# Mutating an antibody Fv against Dictyostelium Vps25

A methionine stood out at this site, a greasy side chain in a helical stretch otherwise rich in glutamine and charged residues. It belonged to vacuolar protein-sorting-associated protein 25 (Vps25) of Dictyostelium discoideum, a subunit of the ESCRT-II complex.

Target sequence: MSNQVFQFPPYYHKEPFFTIQPILNTRKKQFQMWQDLILQYCRYYKIYELDINESIKSNSVLFNNEKINRKLSREALKSIIDDIIENGFAEWVDKEKEKEKEKDKDNNNNNRVLIMWRKPDEWASLIYKWVADCGLLNTVLTVWEIQNGDDSKKQEFHQLNTTILMKSLKVLEKQSKCQTFSQDENVGVKFFSI

Starting Fv, heavy and light variable domains: VH: QVQLQESGPGLVKPSETLSLTCTVSGGSISSYYWTWIRQPPGKGLEWIGYIYYSGSTNYNPSLKSRATISVDTSKNQFSLKLSSVTAADTAVYYCARDTYYYDSSGWSDAFDIWGQGTLVTVSS VL: AIQMTQSPSSLSASVGDRVTITCRASQGIRNYLGWYQQKPGKAPKLLIYAASSLQSGVPSRFAGRGSGTDFTLTISSLQPEDFATYYCLQDYNYPWTFGQGTKVEIK

The two are predicted to dock like this:
Amino acid sequence: MSNQVFQFPPYYHKEPFFTIQPILNTRKKQFQMWQDLILQYCRYYKIYELDINESIKSNSVLFNNEKINRKLSREALKSIIDDIIENGFAEWVDKEKEKEKEKDKDNNNNNRVLIMWRKPDEWASLIYKWVADCGLLNTVLTVWEIQNGDDSKKQEFHQLNTTILMKSLKVLEKQSKCQTFSQDENVGVKFFSI
Amino acid sequence: QVQLQESGPGLVKPSETLSLTCTVSGGSISSYYWTWIRQPPGKGLEWIGYIYYSGSTNYNPSLKSRATISVDTSKNQFSLKLSSVTAADTAVYYCARDTYYYDSSGWSDAFDIWGQGTLVTVSS
Amino acid sequence: AIQMTQSPSSLSASVGDRVTITCRASQGIRNYLGWYQQKPGKAPKLLIYAASSLQSGVPSRFAGRGSGTDFTLTISSLQPEDFATYYCLQDYNYPWTFGQGTKVEIK
Repeated sequence: MSNQVFQFPPYYHKEPFFTIQPILNTRKKQFQMWQDLILQYCRYYKIYELDINESIKSNSVLFNNEKINRKLSREALKSIIDDIIENGFAEWVDKEKEKEKEKDKDNNNNNRVLIMWRKPDEWASLIYKWVADCGLLNTVLTVWEIQNGDDSKKQEFHQLNTTILMKSLKVLEKQSKCQTFSQDENVGVKFFSI
Repeated sequence: QVQLQESGPGLVKPSETLSLTCTVSGGSISSYYWTWIRQPPGKGLEWIGYIYYSGSTNYNPSLKSRATISVDTSKNQFSLKLSSVTAADTAVYYCARDTYYYDSSGWSDAFDIWGQGTLVTVSS
Repeated sequence: AIQMTQSPSSLSASVGDRVTITCRASQGIRNYLGWYQQKPGKAPKLLIYAASSLQSGVPSRFAGRGSGTDFTLTISSLQPEDFATYYCLQDYNYPWTFGQGTKVEIK
């Protein structure tokens, strides 16, 4: 089992894939293919956040195909990301800061994007099942123990992005399956049987 | 190598729902668009709609109120449901793979692989 | 919807003849047109994409031409295996639409 490199799909090797297509029907398909590629790539490498400016500046292999000498422009990548956000698979990381400073609509801060290649409700189900299977219902865990503890080392949510983890616990809290609370700068969580 | 096979009931009563499944073998359903096309006996071809393997759909407006295309990637399958059928829905139903061909002039779509087709008759 | 009109509806020709089928779009579709061959009892088979690009494995006697609204499929030397019905398809705008077909009979 020596698959150490993400296998790019055939369309990644086609020059027009890197240029926003002018025909609406073709563009819809192009954007769906980019969404799929971005989500699969991020899932493969366990990437939860993208930095748009850094991705372009560093010539990230996701957006820059050196073999055919093609890469996405920043404007193209931004358009693709906006579509992924509209479809519910991504969101801006700095949205709370933008809310406080509404005058900065051009959004020099809209650069870091959370990539949800698995959605919070799916993560919530995995975490709750693990808690139940391990006999940890009605006990208190820290968020750190779920994310980084020895008992979670074999779980897919081990080292999960903290923002996504908190969103996932919120899903469970709305379902009355857990309650979160602060404890000495830490976040604790108690999971309930229902 | 990649093969598509339609399956489902060959006879459906008027006002009921036509339900078909296309099974993809010899390849993966991932990274492609998948399409349903029908042909009434002795007549031409009609595009029904497509699904991208991740779930995004588009339908012929003439059928949009009655047609639903879905995908099950774990089974390597996609499906068509057509509700409230009449005799006018009697046709051979094809599933097809939608493949992009890219060249220096741009993108083009094509249906490069088709199922063999299955006749669905709407009759009492 | 974009209507695709083929002519003729049918034709008879001898082996070795040059056959031309036309397809007209009700509005401009640039080069977003494909040609498909269908033999009786079989699924359609892709011949030409992007108006003029030959699909891999298709004999070079098939040629597509045109852009905008007027397109042709030409078979330069008709063979017995070319007996079929031919359809054009526009992939410019939804819904995608086929022509009504042209039946080629070999006599």

Nothing was measured at the bench, and every structure and outcome here was computed. Residues were numbered sequentially along each chain, not by an antibody convention. Each mutant was built on the best design so far, called the reference, and compared with it. The first reference was the starting Fv, which could not be placed reliably on the target.

## Light A50G

The model said light A50G left the interface as poor as before. The mutation removed a methyl group from CDR-L2 and would have freed the backbone, but neither version settled on the target, so there were no contacts to compare. The starting Fv remained the reference.

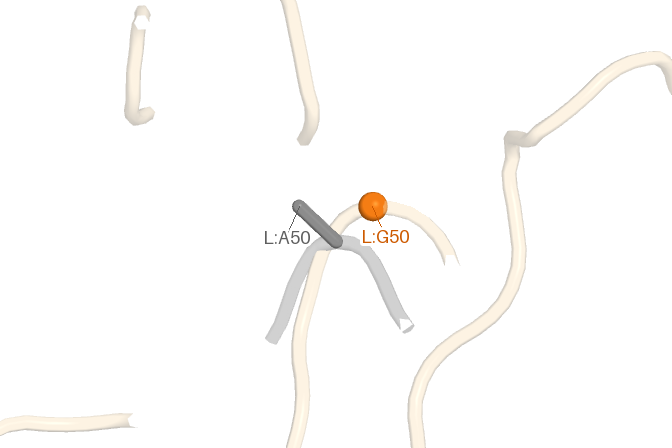
Light A50G, with old in gray and new in orange; target residues, blue in close-ups, were too distant to draw. Here and below, any dashes link polar atoms that lie close in one sampled model; some don't hold up in repeat predictions, and the text doesn't count them.

## Heavy S108D + light A50D

Computationally, the Fv carrying heavy S108D + light A50D bound just as poorly as the reference. Carboxylates replaced small neutral side chains in CDR-H3 and CDR-L2 without producing a definite binding mode, and neither was kept.

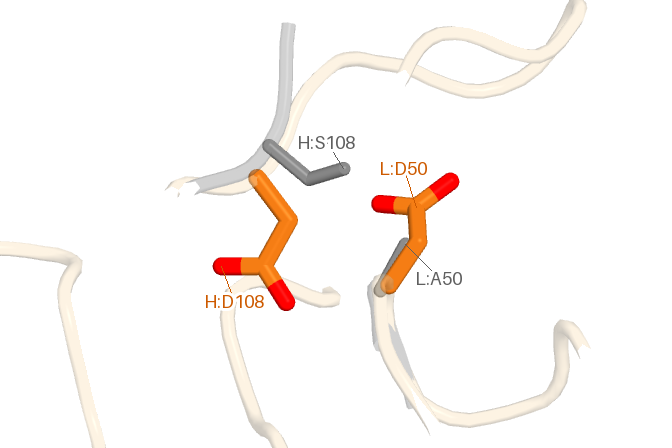
Heavy S108D + light A50D, with the reference overlaid on the new pose and no target residue near enough to show.

## Heavy S56E + S108D

Following heavy S56E + S108D, the predicted complex was no more or less stable. This time the added negative charge fell in CDR-H2 and CDR-H3. Placement stayed uncertain, and the reference was unchanged.

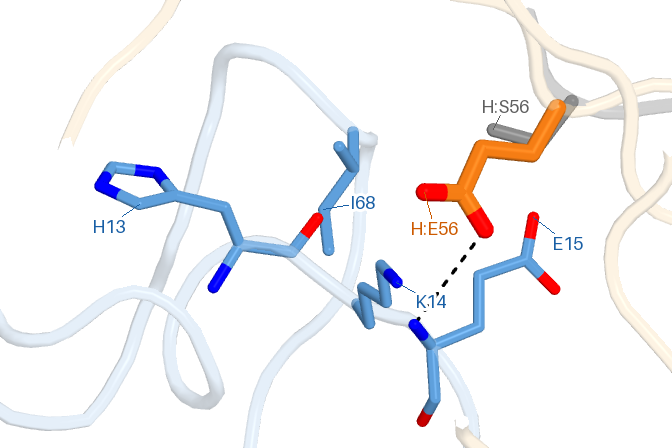
Heavy S56E with target H13, K14, E15 and I68, the reference superposed on the new pose.

## Heavy Y100W + S108D

According to the model, heavy Y100W + S108D left the interface equally weak. A larger ring and an extra acid in CDR-H3 yielded no trustworthy contacts, and both were dropped.

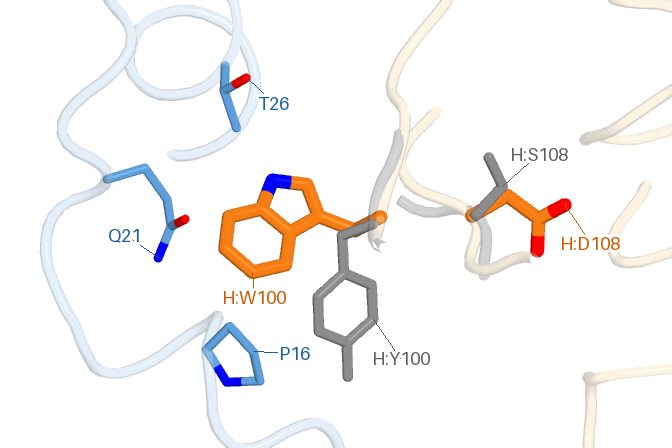
Heavy Y100W + S108D with target P16, Q21 and T26, the reference superposed on the new pose.

## Heavy S31Y

In the calculation, the Fv carrying heavy S31Y bound far more favorably than the reference. With serine at this CDR-H1 position the Fv had no settled orientation, whereas the tyrosine lay against target P9, P10 and Y11. Proline rings pair well with aromatic faces, so the tyrosine probably supplied an anchor that serine was too small and polar to offer. This mutant became the reference.

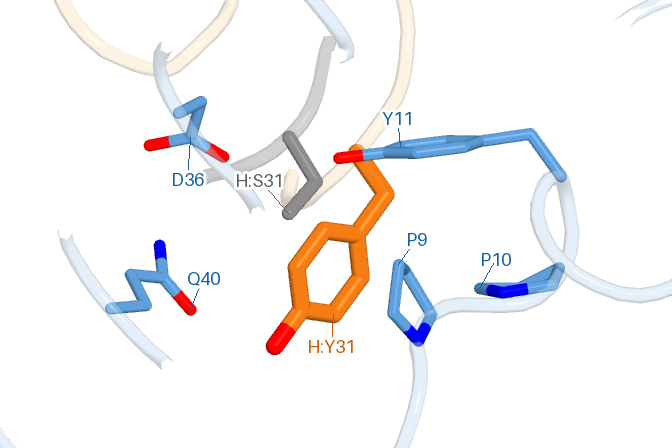
Heavy S31Y with target P9, P10, Y11, D36 and Q40.

## Heavy Y31S + S54R + S108D

Following heavy Y31S + S54R + S108D, the modelled complex was far less stable. In the reference, heavy Y31 had covered the target's proline pair, heavy S54 in CDR-H2 had only grazed target Q32 and D36, and heavy S108 had no consistent partner. The mutant lost its defined placement and was discarded. Removing the ring was the likeliest cause, though the three mutations were not separated.

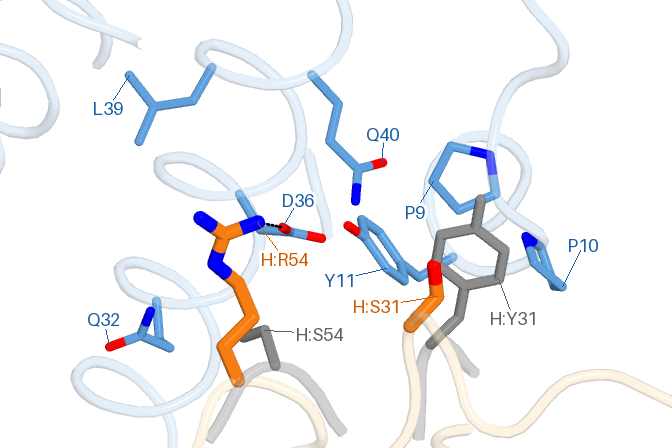
Heavy Y31S + S54R with target P9, P10, Y11, Q32, D36, L39 and Q40.

## Heavy Y31S + D103T + S108D

The model said heavy Y31S + D103T + S108D greatly weakened the interface. Neither CDR-H3 residue, heavy D103 or S108, had engaged the target persistently, so suspicion again fell on the ring taken away from target P9, P10 and Y11. An effect on loop shape could not be excluded. No reliable pose survived, and the reference stood.

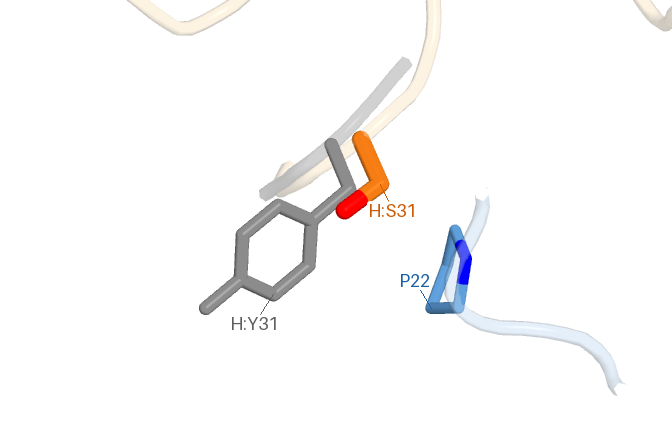
Heavy Y31S with target P22, the reference overlaid on the new pose.

## Heavy Y52H + Y53N + W107S

Computationally, the Fv carrying heavy Y52H + Y53N + W107S bound much less favorably than the reference. In CDR-H2, heavy Y52 had hydrogen-bonded to target Y11 and leaned on Q32, M33 and D36, while heavy Y53 had hydrogen-bonded to target D36 and Q40. In CDR-H3, heavy W107 had covered target Q21, T26, Q30 and M33, its backbone bonding to Q21.

With all three aromatics shrunk, the Fv no longer docked convincingly. It had presumably given up too much buried surface and hydrogen-bonding reach, but no single mutation could be blamed. None was kept.

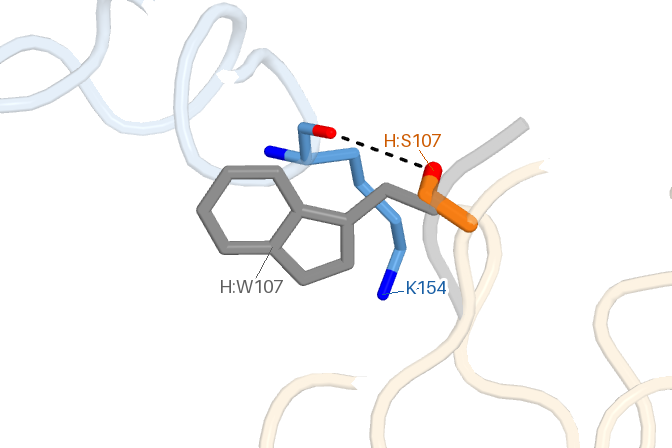
Heavy W107S with target K154, the reference overlaid on the new pose.

## Heavy Y31S + S56D + S108D

After heavy Y31S + S56D + S108D, the complex was predicted to be much less stable. Besides removing the ring from the target prolines, this mutant replaced heavy S56, which had hydrogen-bonded to target Q32. The pose became uncertain and the reference stayed. Every reversion to heavy S31 had come with heavy S108D, so their costs could not be told apart.

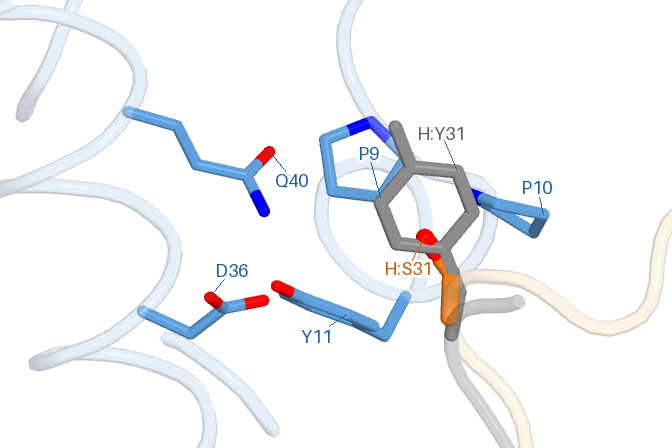
Heavy Y31S with target P9, P10, Y11, D36 and Q40.

## Heavy Y31W + S56E + S104P + S105H

The model indicated that heavy Y31W + S56E + S104P + S105H strengthened the interface. The tryptophan kept the tyrosine's contacts with target P9, P10 and Y11 and also reached F6, D36, L37 and Q40. Heavy E56 still rested on target Q32 but lacked the serine's hydrogen bond, and heavy positions 104 and 105 in CDR-H3 made no lasting contact before or after. Elsewhere, heavy Y52 gained a hydrogen bond to target D36, and heavy Y33 lost one to the backbone of target K29.

The broader indole, bridging the prolines and the neighboring helix, was a plausible explanation, although it was never tested alone. All four mutations passed into the new reference.

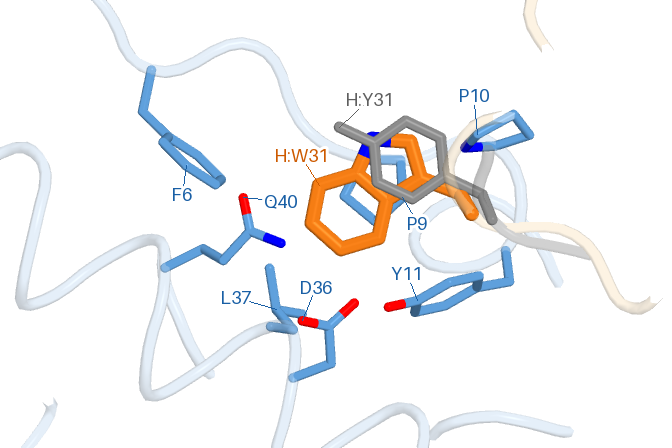
Heavy Y31W with target F6, P9, P10, Y11, D36, L37 and Q40.

## Heavy E56N + W107L

By computation, the Fv carrying heavy E56N + W107L bound comparably to the reference. The asparagine touched target Q32 as the glutamate had. The leucine retained target P16, Q21 and T26, along with the backbone hydrogen bond to Q21, but gave up the tryptophan's contacts with F17, Q30 and M33.

Meanwhile, heavy Y33 recovered its bond to the target K29 backbone and met target Q32, and light W96 came against target K29. Hydrogen bonds from heavy Y52 to target D36 and from light Y94 to target K29 disappeared. Gains may have balanced losses, and the reference was retained.

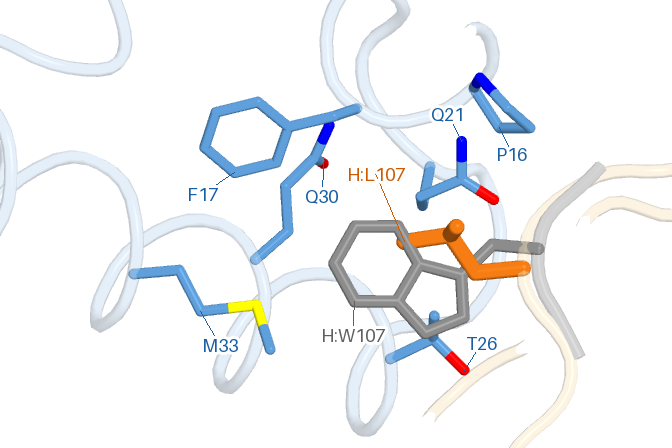
Heavy W107L with target P16, F17, Q21, T26, Q30 and M33.

## Heavy T99Y + D103N

Following heavy T99Y + D103N, the computed complex was slightly more stable. Heavy T99 in CDR-H3 had lacked a regular partner, but the longer tyrosine lay along target K14 and hydrogen-bonded to it. That pairing made chemical sense, since lysine offers both an aliphatic stem and a polar tip. Heavy 103 had no persistent contact in either form, and heavy Y33 regained its bond to the target K29 backbone. The small gain could not be assigned to either mutation, and both were carried forward.

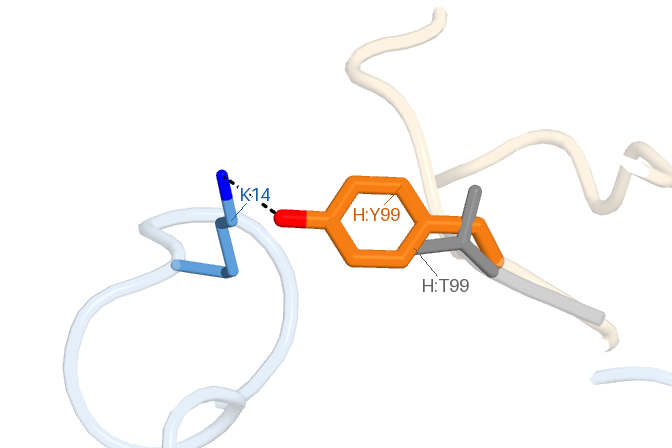
Heavy T99Y with target K14.

## Heavy Y102K

The model said heavy Y102K strengthened the interface. Tyrosine and lysine both sat against target P16 from this CDR-H3 position, so the contacts did not explain the gain. The mutant became the reference.

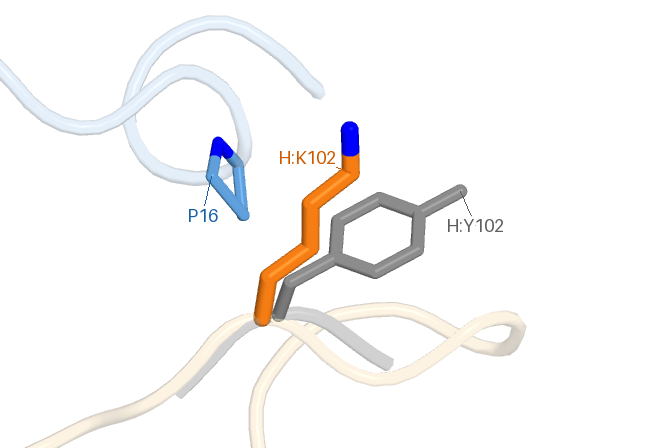
Heavy Y102K with target P16.

## Heavy W31L + light Y32L + light W96F

Computationally, the Fv carrying heavy W31L + light Y32L + light W96F bound far less favorably than the reference. Heavy W31 had spanned the target's prolines and adjacent helix, light Y32 in CDR-L1 had rested on target I23, and light W96 in CDR-L3 had merely brushed target K29. The mutant could not be placed with any assurance and was dropped. Leucine is hydrophobic but has no flat aromatic face, which may have mattered at either position.

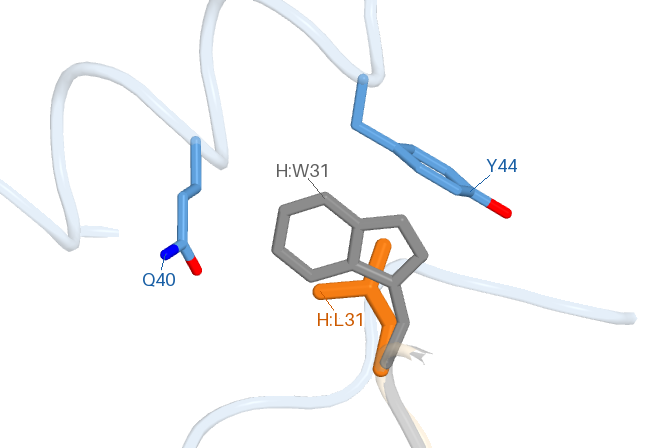
Heavy W31L with target Q40 and Y44, the reference superposed on the new pose.

## The resulting Fv and what Vps25 favored

The best design carried heavy S31W + S56E + T99Y + Y102K + D103N + S104P + S105H, with the light chain unchanged. It was predicted to bind far better than the starting Fv, though confidence in its interface was only moderate.

Final sequence: VH: QVQLQESGPGLVKPSETLSLTCTVSGGSISWYYWTWIRQPPGKGLEWIGYIYYSGETNYNPSLKSRATISVDTSKNQFSLKLSSVTAADTAVYYCARDYYYKNPHGWSDAFDIWGQGTLVTVSS VL: AIQMTQSPSSLSASVGDRVTITCRASQGIRNYLGWYQQKPGKAPKLLIYAASSLQSGVPSRFAGRGSGTDFTLTISSLQPEDFATYYCLQDYNYPWTFGQGTKVEIK

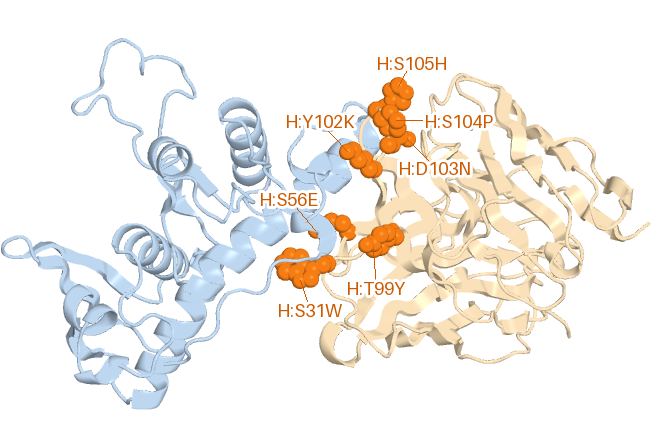
The whole complex, with Vps25 pale blue, the Fv pale orange and side chains that differ from the start as orange spheres.

Above all, the predictions favored a large aromatic at heavy 31, facing target P9, P10 and Y11. Tyrosine was enough to establish a pose, and tryptophan reached further. The preferred interface also had tyrosines at heavy 52 and 53 hydrogen-bonding to target D36, while heavy Y33, Y52, Y100 and W107 surrounded the methionine, target M33. Target K29 was met by acids, heavy D98 and D109, and by a hydrogen bond from light Y94. Light Y32 and Y92 covered target I23. These supporting roles were read from the modelled structure and were not tested singly.

Lysine was preferred over tyrosine at heavy 102. Tyrosine at heavy 99 was a weaker recommendation, since its gain was slight and shared, and its contact with target K14 was not evident in the final interface. Heavy 56 accepted several polar side chains, and heavy 107 tolerated leucine alongside heavy N56.

The predictions argued against designs that removed the ring at heavy 31 or shrank several contacting aromatics at once, and they gave no support to adding acids to an Fv that had yet to find an anchor.